Reading a nanobody interface one edit at a time

The surface this nanobody covers is made of short helical stretches and neighbouring loops, including the C-terminal tail, and it mixes hydrophobic side chains with charged ones. It belongs to a bacterial protein annotated as containing the DNA binding domain of a methylated-DNA-[protein]-cysteine S-methyltransferase. Every structure and binding effect described here is computed, and none is measured.

Target sequence: MSFSSAVIDIVRSIPRGSVASYGQIAIMAGNPRGARGVVWILRSSSRKYDLPWHRVLRVDGCIALRSGDGREEQISLLEAEGVPAPAGRVDMLTYRWNPRKMQNS

Starting nanobody: QVQLQESGGGLVQAGGSLRLSCAASGYISSIFFMGWYRQAPGKEREFVAAIFIHGVTEYADSVKGRFTISRDNAKNTVYLQMNSLKPEDTAVYYCAAQALGPKNHEYWGQGTQVTVSS

The two are predicted to dock like this:
């Protein structure tokens, strides 16, 4: 299993209304030090695989993208999912994805 | 659709060991993770352990160091090895799986009783 394919699978699985950090994705993909690799994979592969790249942020909840370089689009997409991102910061205590949490059948 | 079948529950004395199995069948190429949850009488269902499609594992704090989750990909089966069992581990243990996104469908087994006597 390649790191890239693992990152793609994990990011695709982030539910609507939740977010994850680049480091969280890297850990889950088997490379705890691979956060920069996650950034690269999202930049190079999100359109091809229709990934919810907007659900991935810095660990402090800040959007990494700069104004004019996708920041405004990411904020808009998050808020459309009910995830407030005032001034480009998400409350990670409330919105960070916990993949082991199941919604009982 | 995915079907989950648990086995291996039973009665064991405190300090003993037990191994649970959960076999998955159906459309299993779409499973993101499989795991174990448990529910004791009068308590809410709680997470025990999970193994993700890429081999990463997670454990509840209450079972770390005592329980080990593993997977046999050839048999599409997940195991929970439970060592150093305590009466507090008494519960119905459910196998669960979550489909690879975006729909995140959840699948649950019927549960298997584990009883740890003092």
């Amino acid at each position: 299993m390649s790191f890239s394919s693992a990152v793609i699978d994990i990011v695709r699985s982030i539910p609507r209304g939740s977010v994850a950090s680049y480091g969280q994705i890297a850990i889950m993909a088997g490379n705890p030090r691979g956060a920069r690799g996650v950034v690269w994979i999202l930049r190079s592969s999100s359109r091809k695989y229709d990934l919810p790249w907007h659900r991935v942020l810095r660990v402090d909840g800040c959007i990494a993208l700069r104004s004019g370089d996708g920041r405004e689009e990411q904020i808009s997409l998050l808020e459309a999912e009910g995830v407030p991102a005032p001034a480009g910061r998400v409350d990670m205590l409330t919105y960070r994805w916990n993949p082991r949490k199941m919604q009982n059948s | 659709q995915v079907q989950l079948q648990e086995s291996g529950g039973g009665l064991v004395q405190a300090g003993g060991s037990l191994r649970l199995s959960c076999a998955a069948s159906g459309y299993i190429s779409s499973i993101f993770f499989m795991g174990w949850y448990r529910q004791a009488p009068g308590k809410e269902r709680e997470f025990v352990a999970a193994i993700f499609i890429h081999g990463v594992t997670e454990y509840a704090d209450s079972v770390k160091g005592r329980f080990t989750i593993s997977r046999d990909n050839a048999k599409n089966t997940v195991y929970l090895q439970m060592n150093s069992l305590k009466p507090e581990d008494t519960a119905v243990y459910y196998c669960a799986a979550q489909a690879l996104g975006p729909k995140n469908h959840e699948y649950w087994g019927q549960g298997t009783q584990v009883t740890v006597s003092s």

Residues are numbered sequentially along each chain, without an antibody numbering scheme. All edits are in the binder, and each step is compared with the parent sequence, the best design up to that point.

We begin with E106S, which likely makes a poorer binder than the parent sequence. In CDR3, E106 lies against target M102 and Q103 and hydrogen bonds to the Q103 backbone. The shorter serine may lose that reach here, but the variant cannot be docked reliably enough to tell. E106 stays.

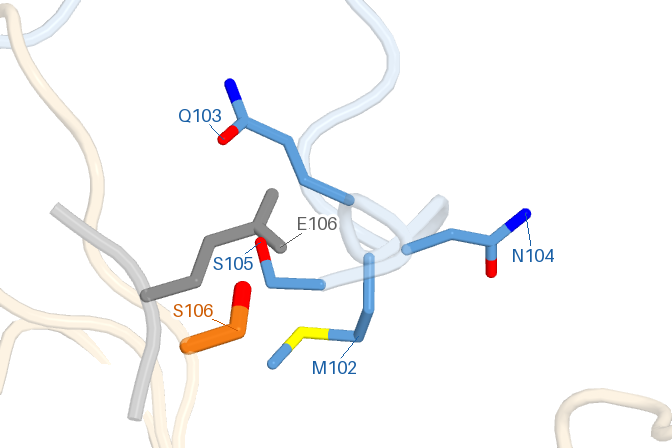
E106S near target M102, Q103, N104 and S105, with the old side chain gray, the new one orange and target residues blue. In every panel, a dashed line is a polar contact in that particular model; a bond that most other predictions lack is treated as absent in the text.

When introduced into CDR2, F52P is predicted to impair binding severely. The F52 ring rests on target M28 and P99, and no dependable complex emerges without it. Proline offers less hydrophobic surface and constrains the backbone, either of which could be responsible. We keep F52.

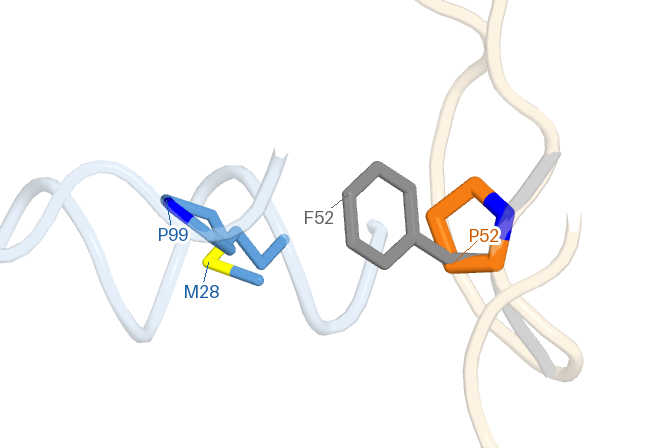
F52P, overlaid on the parent's pose, with target M28 and P99.

Next, E58Q with G101L comes out far weaker in prediction than the parent sequence. E58 in CDR2 forms a salt bridge with target R100, and the backbone of G101 in CDR3 hydrogen bonds to target S13. Glutamine removes the charge and leucine may crowd the loop, but the pose is uncertain and we cannot divide the blame. Both are dropped.

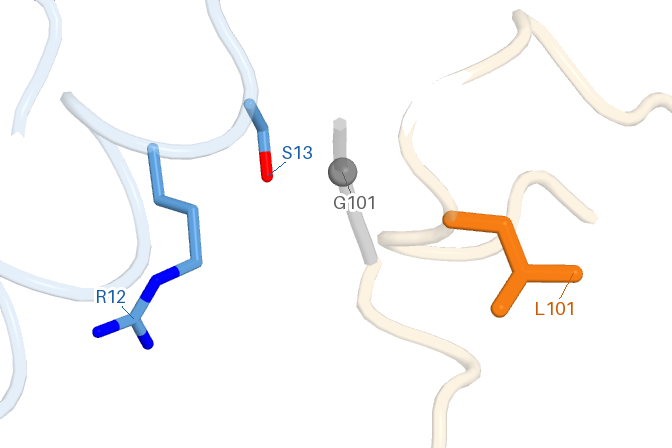
G101L, overlaid on the parent's pose, with target R12 and S13.

The computed outcome of F32I is a large loss of binding. In CDR1, F32 covers a mostly hydrophobic patch of target I10, S13, M28 and W97. Isoleucine is also hydrophobic, yet yields no trustworthy pose, so shape presumably matters as well. The edit is discarded.

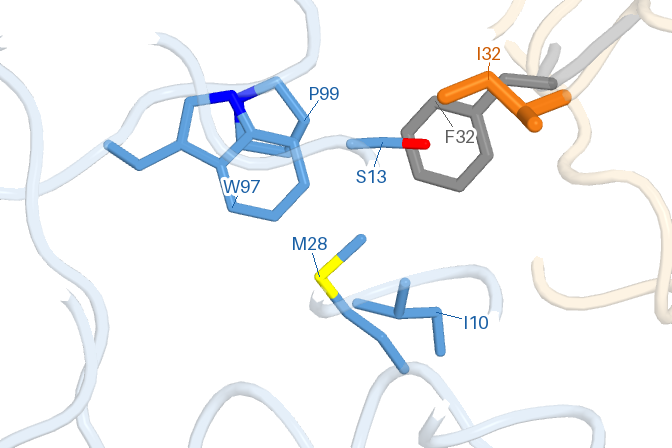
F32I, overlaid on the parent's pose, with target I10, S13, M28, W97 and P99.

The H54V variant is expected to bind much worse. H54 in CDR2 touches target M1, A6, D9 and I10 and hydrogen bonds to D9. The variant's placement is uncertain, but valine lacks both the flat ring and the polar atoms that seem to suit this mixed surface. H54 remains.

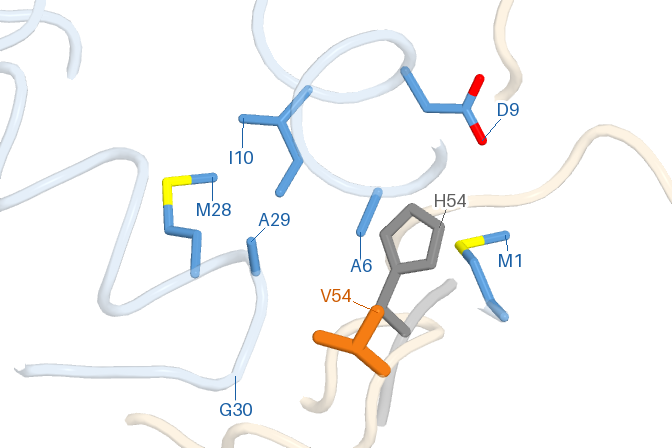
H54V with target M1, A6, D9, I10, M28, A29 and G30.

E58D together with L100I likely gives a better binder. Aspartate keeps the salt bridge to target R100 on a shorter side chain, while binder residue 100, in CDR3, trades contact with target D9 for target R12. The backbone of binder Y59 gains a hydrogen bond to target R100, and binder N104 reaches target P15, although F33 leaves target P99 and H54 leaves target I10. Either edit could account for the gain, and both enter the parent sequence.

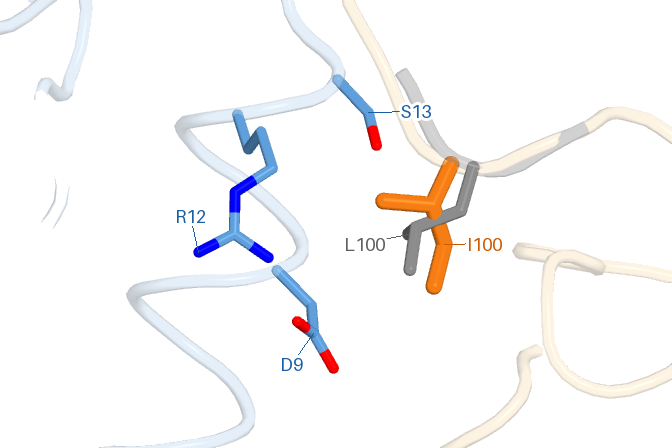
L100I with target D9, R12 and S13.

Introducing K103T into CDR3 improves predicted binding. Neither lysine nor threonine touches the target consistently, and binder N104 even loses its contact with target P15. The contacts do not explain this gain, but T103 is carried forward.

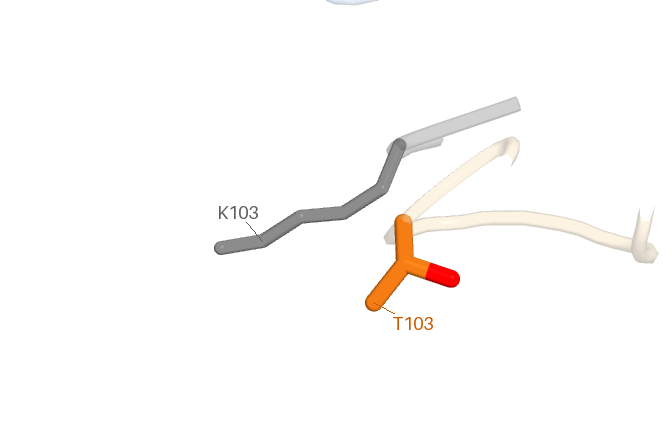
K103T, with no target residue close enough to be drawn.

Against the new parent sequence, D58Q with E106V is modelled as far weaker. The pair removes the charge facing target R100 and the side chain that hydrogen bonds to the backbone of target Q103. Both losses are plausible causes, but there is no reliable complex to inspect. Neither edit is kept.

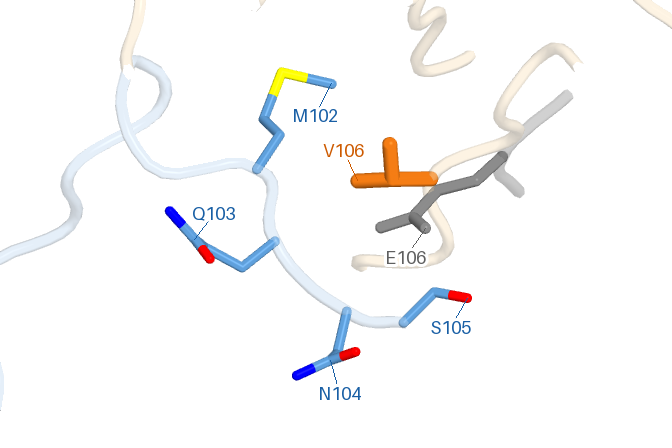
E106V with target M102, Q103, N104 and S105.

The predicted outcome of V56A is a large loss of binding. V56 in CDR2 only grazes target I27, M28, A29 and G30, whereas alanine settles against M28. That hardly accounts for the loss, and it warns us that a light contact need not be dispensable. V56 stays.

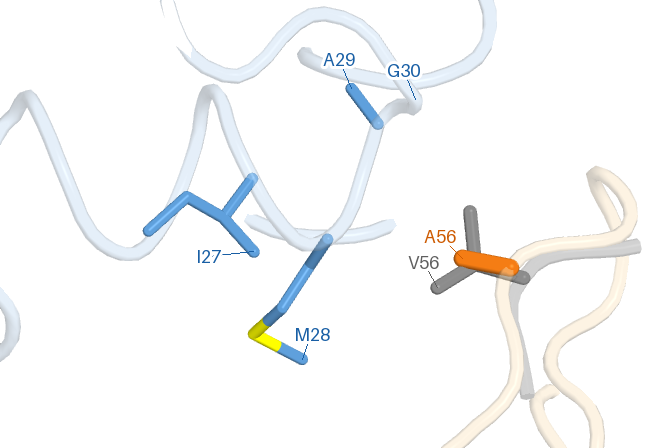
V56A with target I27, M28, A29 and G30.

The F32W variant is computed to bind far worse. Tryptophan still meets target S13, M28 and W97 but gives up I10, and neighbouring F33 comes off target M102. The larger ring probably fits this patch poorly, and we set it aside.

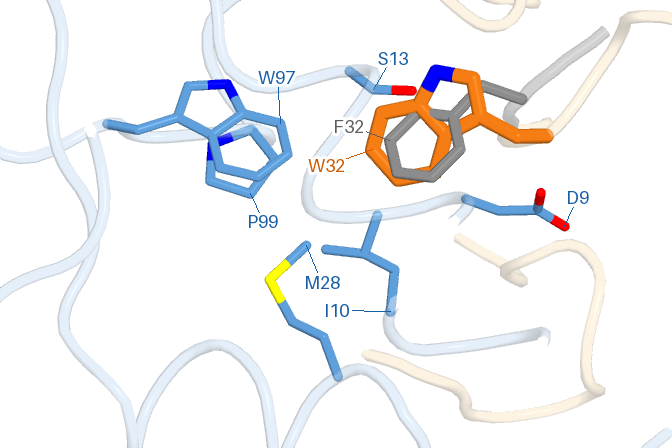
F32W with target D9, I10, S13, M28, W97 and P99.

F32L likely makes a better binder than the parent sequence. Leucine keeps target I10 and W97 and releases S13 and M28, while binder E106 gains contact with target N104. A smaller hydrophobic side chain may sit more easily here, provided it branches away from the backbone, unlike isoleucine. L32 is adopted.

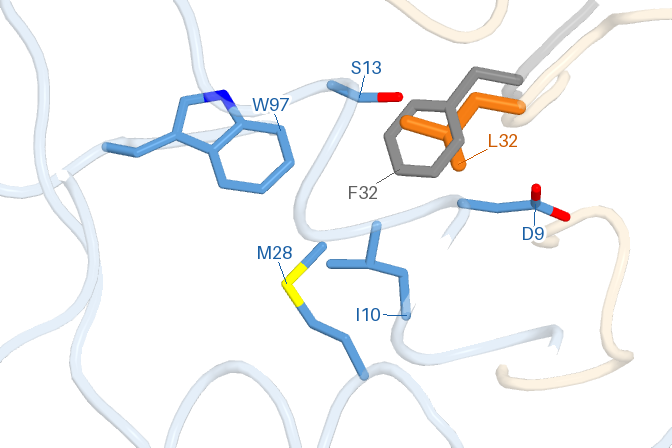
F32L with target D9, I10, S13, M28 and W97.

Introducing F33L and Y59L together has no real effect on predicted binding. F33 in CDR1 rests on target M102, while leucine only brushes M102 and P99. Position 59 in CDR2 keeps its hydrogen bond to target R100, understandably, since that bond uses the backbone. L32 picks up target D9, and binder E106 and W108 lose contacts with the target's tail. The parent sequence is retained.

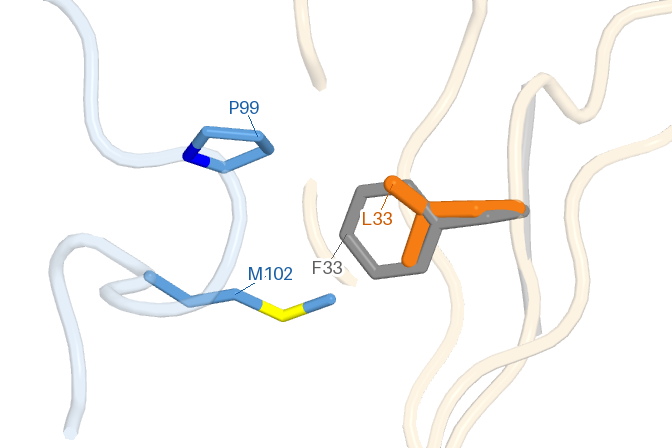
F33L with target P99 and M102.

L32R with N104D is predicted to be far weaker than the parent sequence. Arginine leaves target I10 and W97 for S13 and P15, hydrogen bonding to the S13 backbone, and the whole binder shifts. Binder residue 104, in CDR3, loses its own hydrogen bond to that backbone, as aspartate lacks asparagine's donor group, and G101 lets go of target S13 too. New contacts from F52 and H54 apparently do not compensate. Either edit could be at fault, and both are dropped.

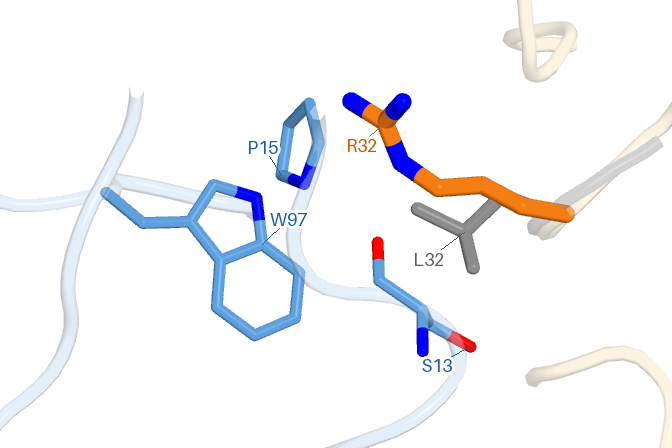
L32R with target S13, P15 and W97, the old binder overlaid on the new pose.

The modelled outcome of I53S is a gain in binding. I53 in CDR2 has no lasting target contact, and serine just grazes target M1. Elsewhere L32 exchanges target W97 for D9, binder I100 gains contact with target R12, and E106 loses target N104. The benefit may be indirect, through how the loops settle. S53 joins the parent sequence.

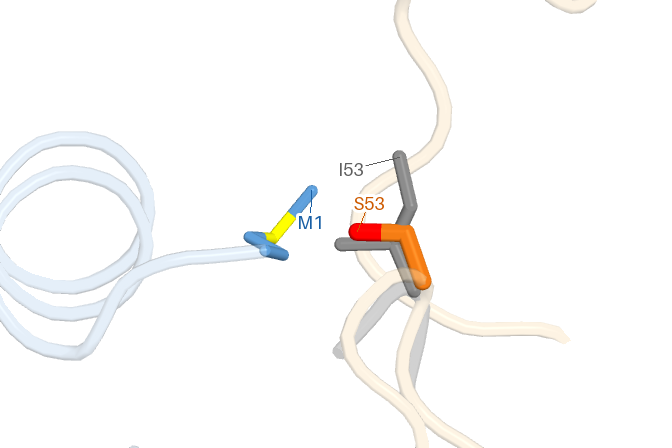
I53S with target M1.

The L32F variant, which restores the starting residue, is expected to bind far worse. Phenylalanine again spans target I10, S13, M28 and W97, where leucine touches only D9 and I10. Broader contact evidently need not mean a better fit. L32 stays.

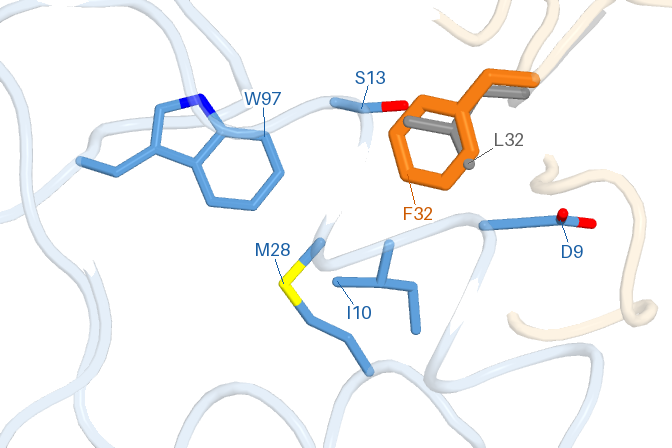
L32F with target D9, I10, S13, M28 and W97.

F33H likely gives a poorer binder. Histidine loses the contact with target M102 and only skims P99, while binder I100 comes away from target R12. Since leucine is tolerated here, at least alongside Y59L, hydrophobic character seems to matter more than having a ring. We keep F33.

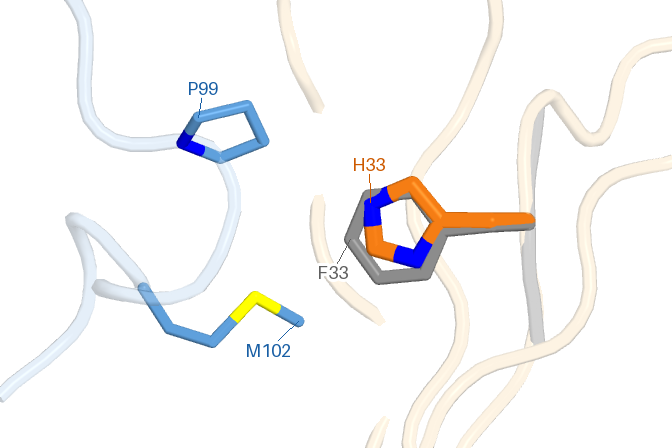
F33H with target P99 and M102.

Introducing Y59R with E106S improves predicted binding. R59 preserves the backbone hydrogen bond to target R100. Like glutamate, S106 touches target M102 and hydrogen bonds to the Q103 backbone; it also bonds to the backbone of target S105 and pairs backbone to backbone with target N104. Binder Q98, N104 and H105 gain contacts along the same tail, suggesting that the small serine lets it lie closer. E106S alone is unfavourable in the starting design, so the gain may depend on R59 or on the intervening edits. Both are kept.

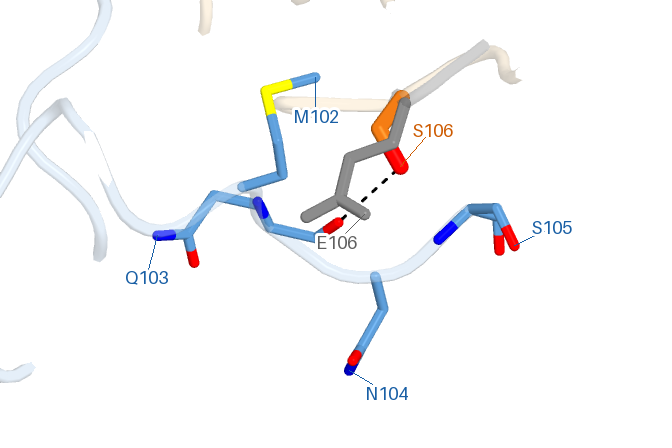
E106S with target M102, Q103, N104 and S105.

This is the best design overall. It carries F32L, I53S, E58D, Y59R, L100I, K103T and E106S, has a confidently modelled interface, and is predicted to bind far better than the start.

Final nanobody: QVQLQESGGGLVQAGGSLRLSCAASGYISSILFMGWYRQAPGKEREFVAAIFSHGVTDRADSVKGRFTISRDNAKNTVYLQMNSLKPEDTAVYYCAAQAIGPTNHSYWGQGTQVTVSS

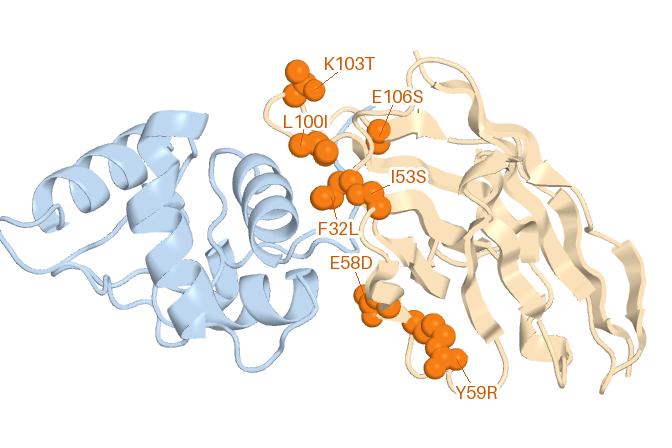
The final complex, target pale blue and binder pale orange, with side chains that differ from the start as orange spheres.

What does this target want? On its helical side, the predictions favor leucine at binder position 32 against target D9 and I10, F52 on target M28, and V56 nearby. They favor H54, which ends up among target M1, A6, I10 and A29, hydrogen bonded to the M28 backbone. The best design also sets binder I100 against target D9 and R12, and the G101 backbone against target S13.

Along the tail, the predictions favor an acidic residue at binder position 58 for target R100, supported by framework Y37 and F47 and by the backbone of position 59, whose side chain can vary. Target M102 suits hydrophobic neighbours such as binder F33 and W108, and the backbone beyond it suits polar partners such as binder Q98 and S106. Away from firm contacts, serine at binder position 53 and threonine at 103 are preferred.

The predictions argue against aromatic residues or isoleucine at binder position 32, histidine at 33, proline at 52, valine at 54 and alanine at 56. Neutralizing 58, enlarging 101, placing valine at 106 and charging 32 or 104 also look risky, though each is tested only in a pair.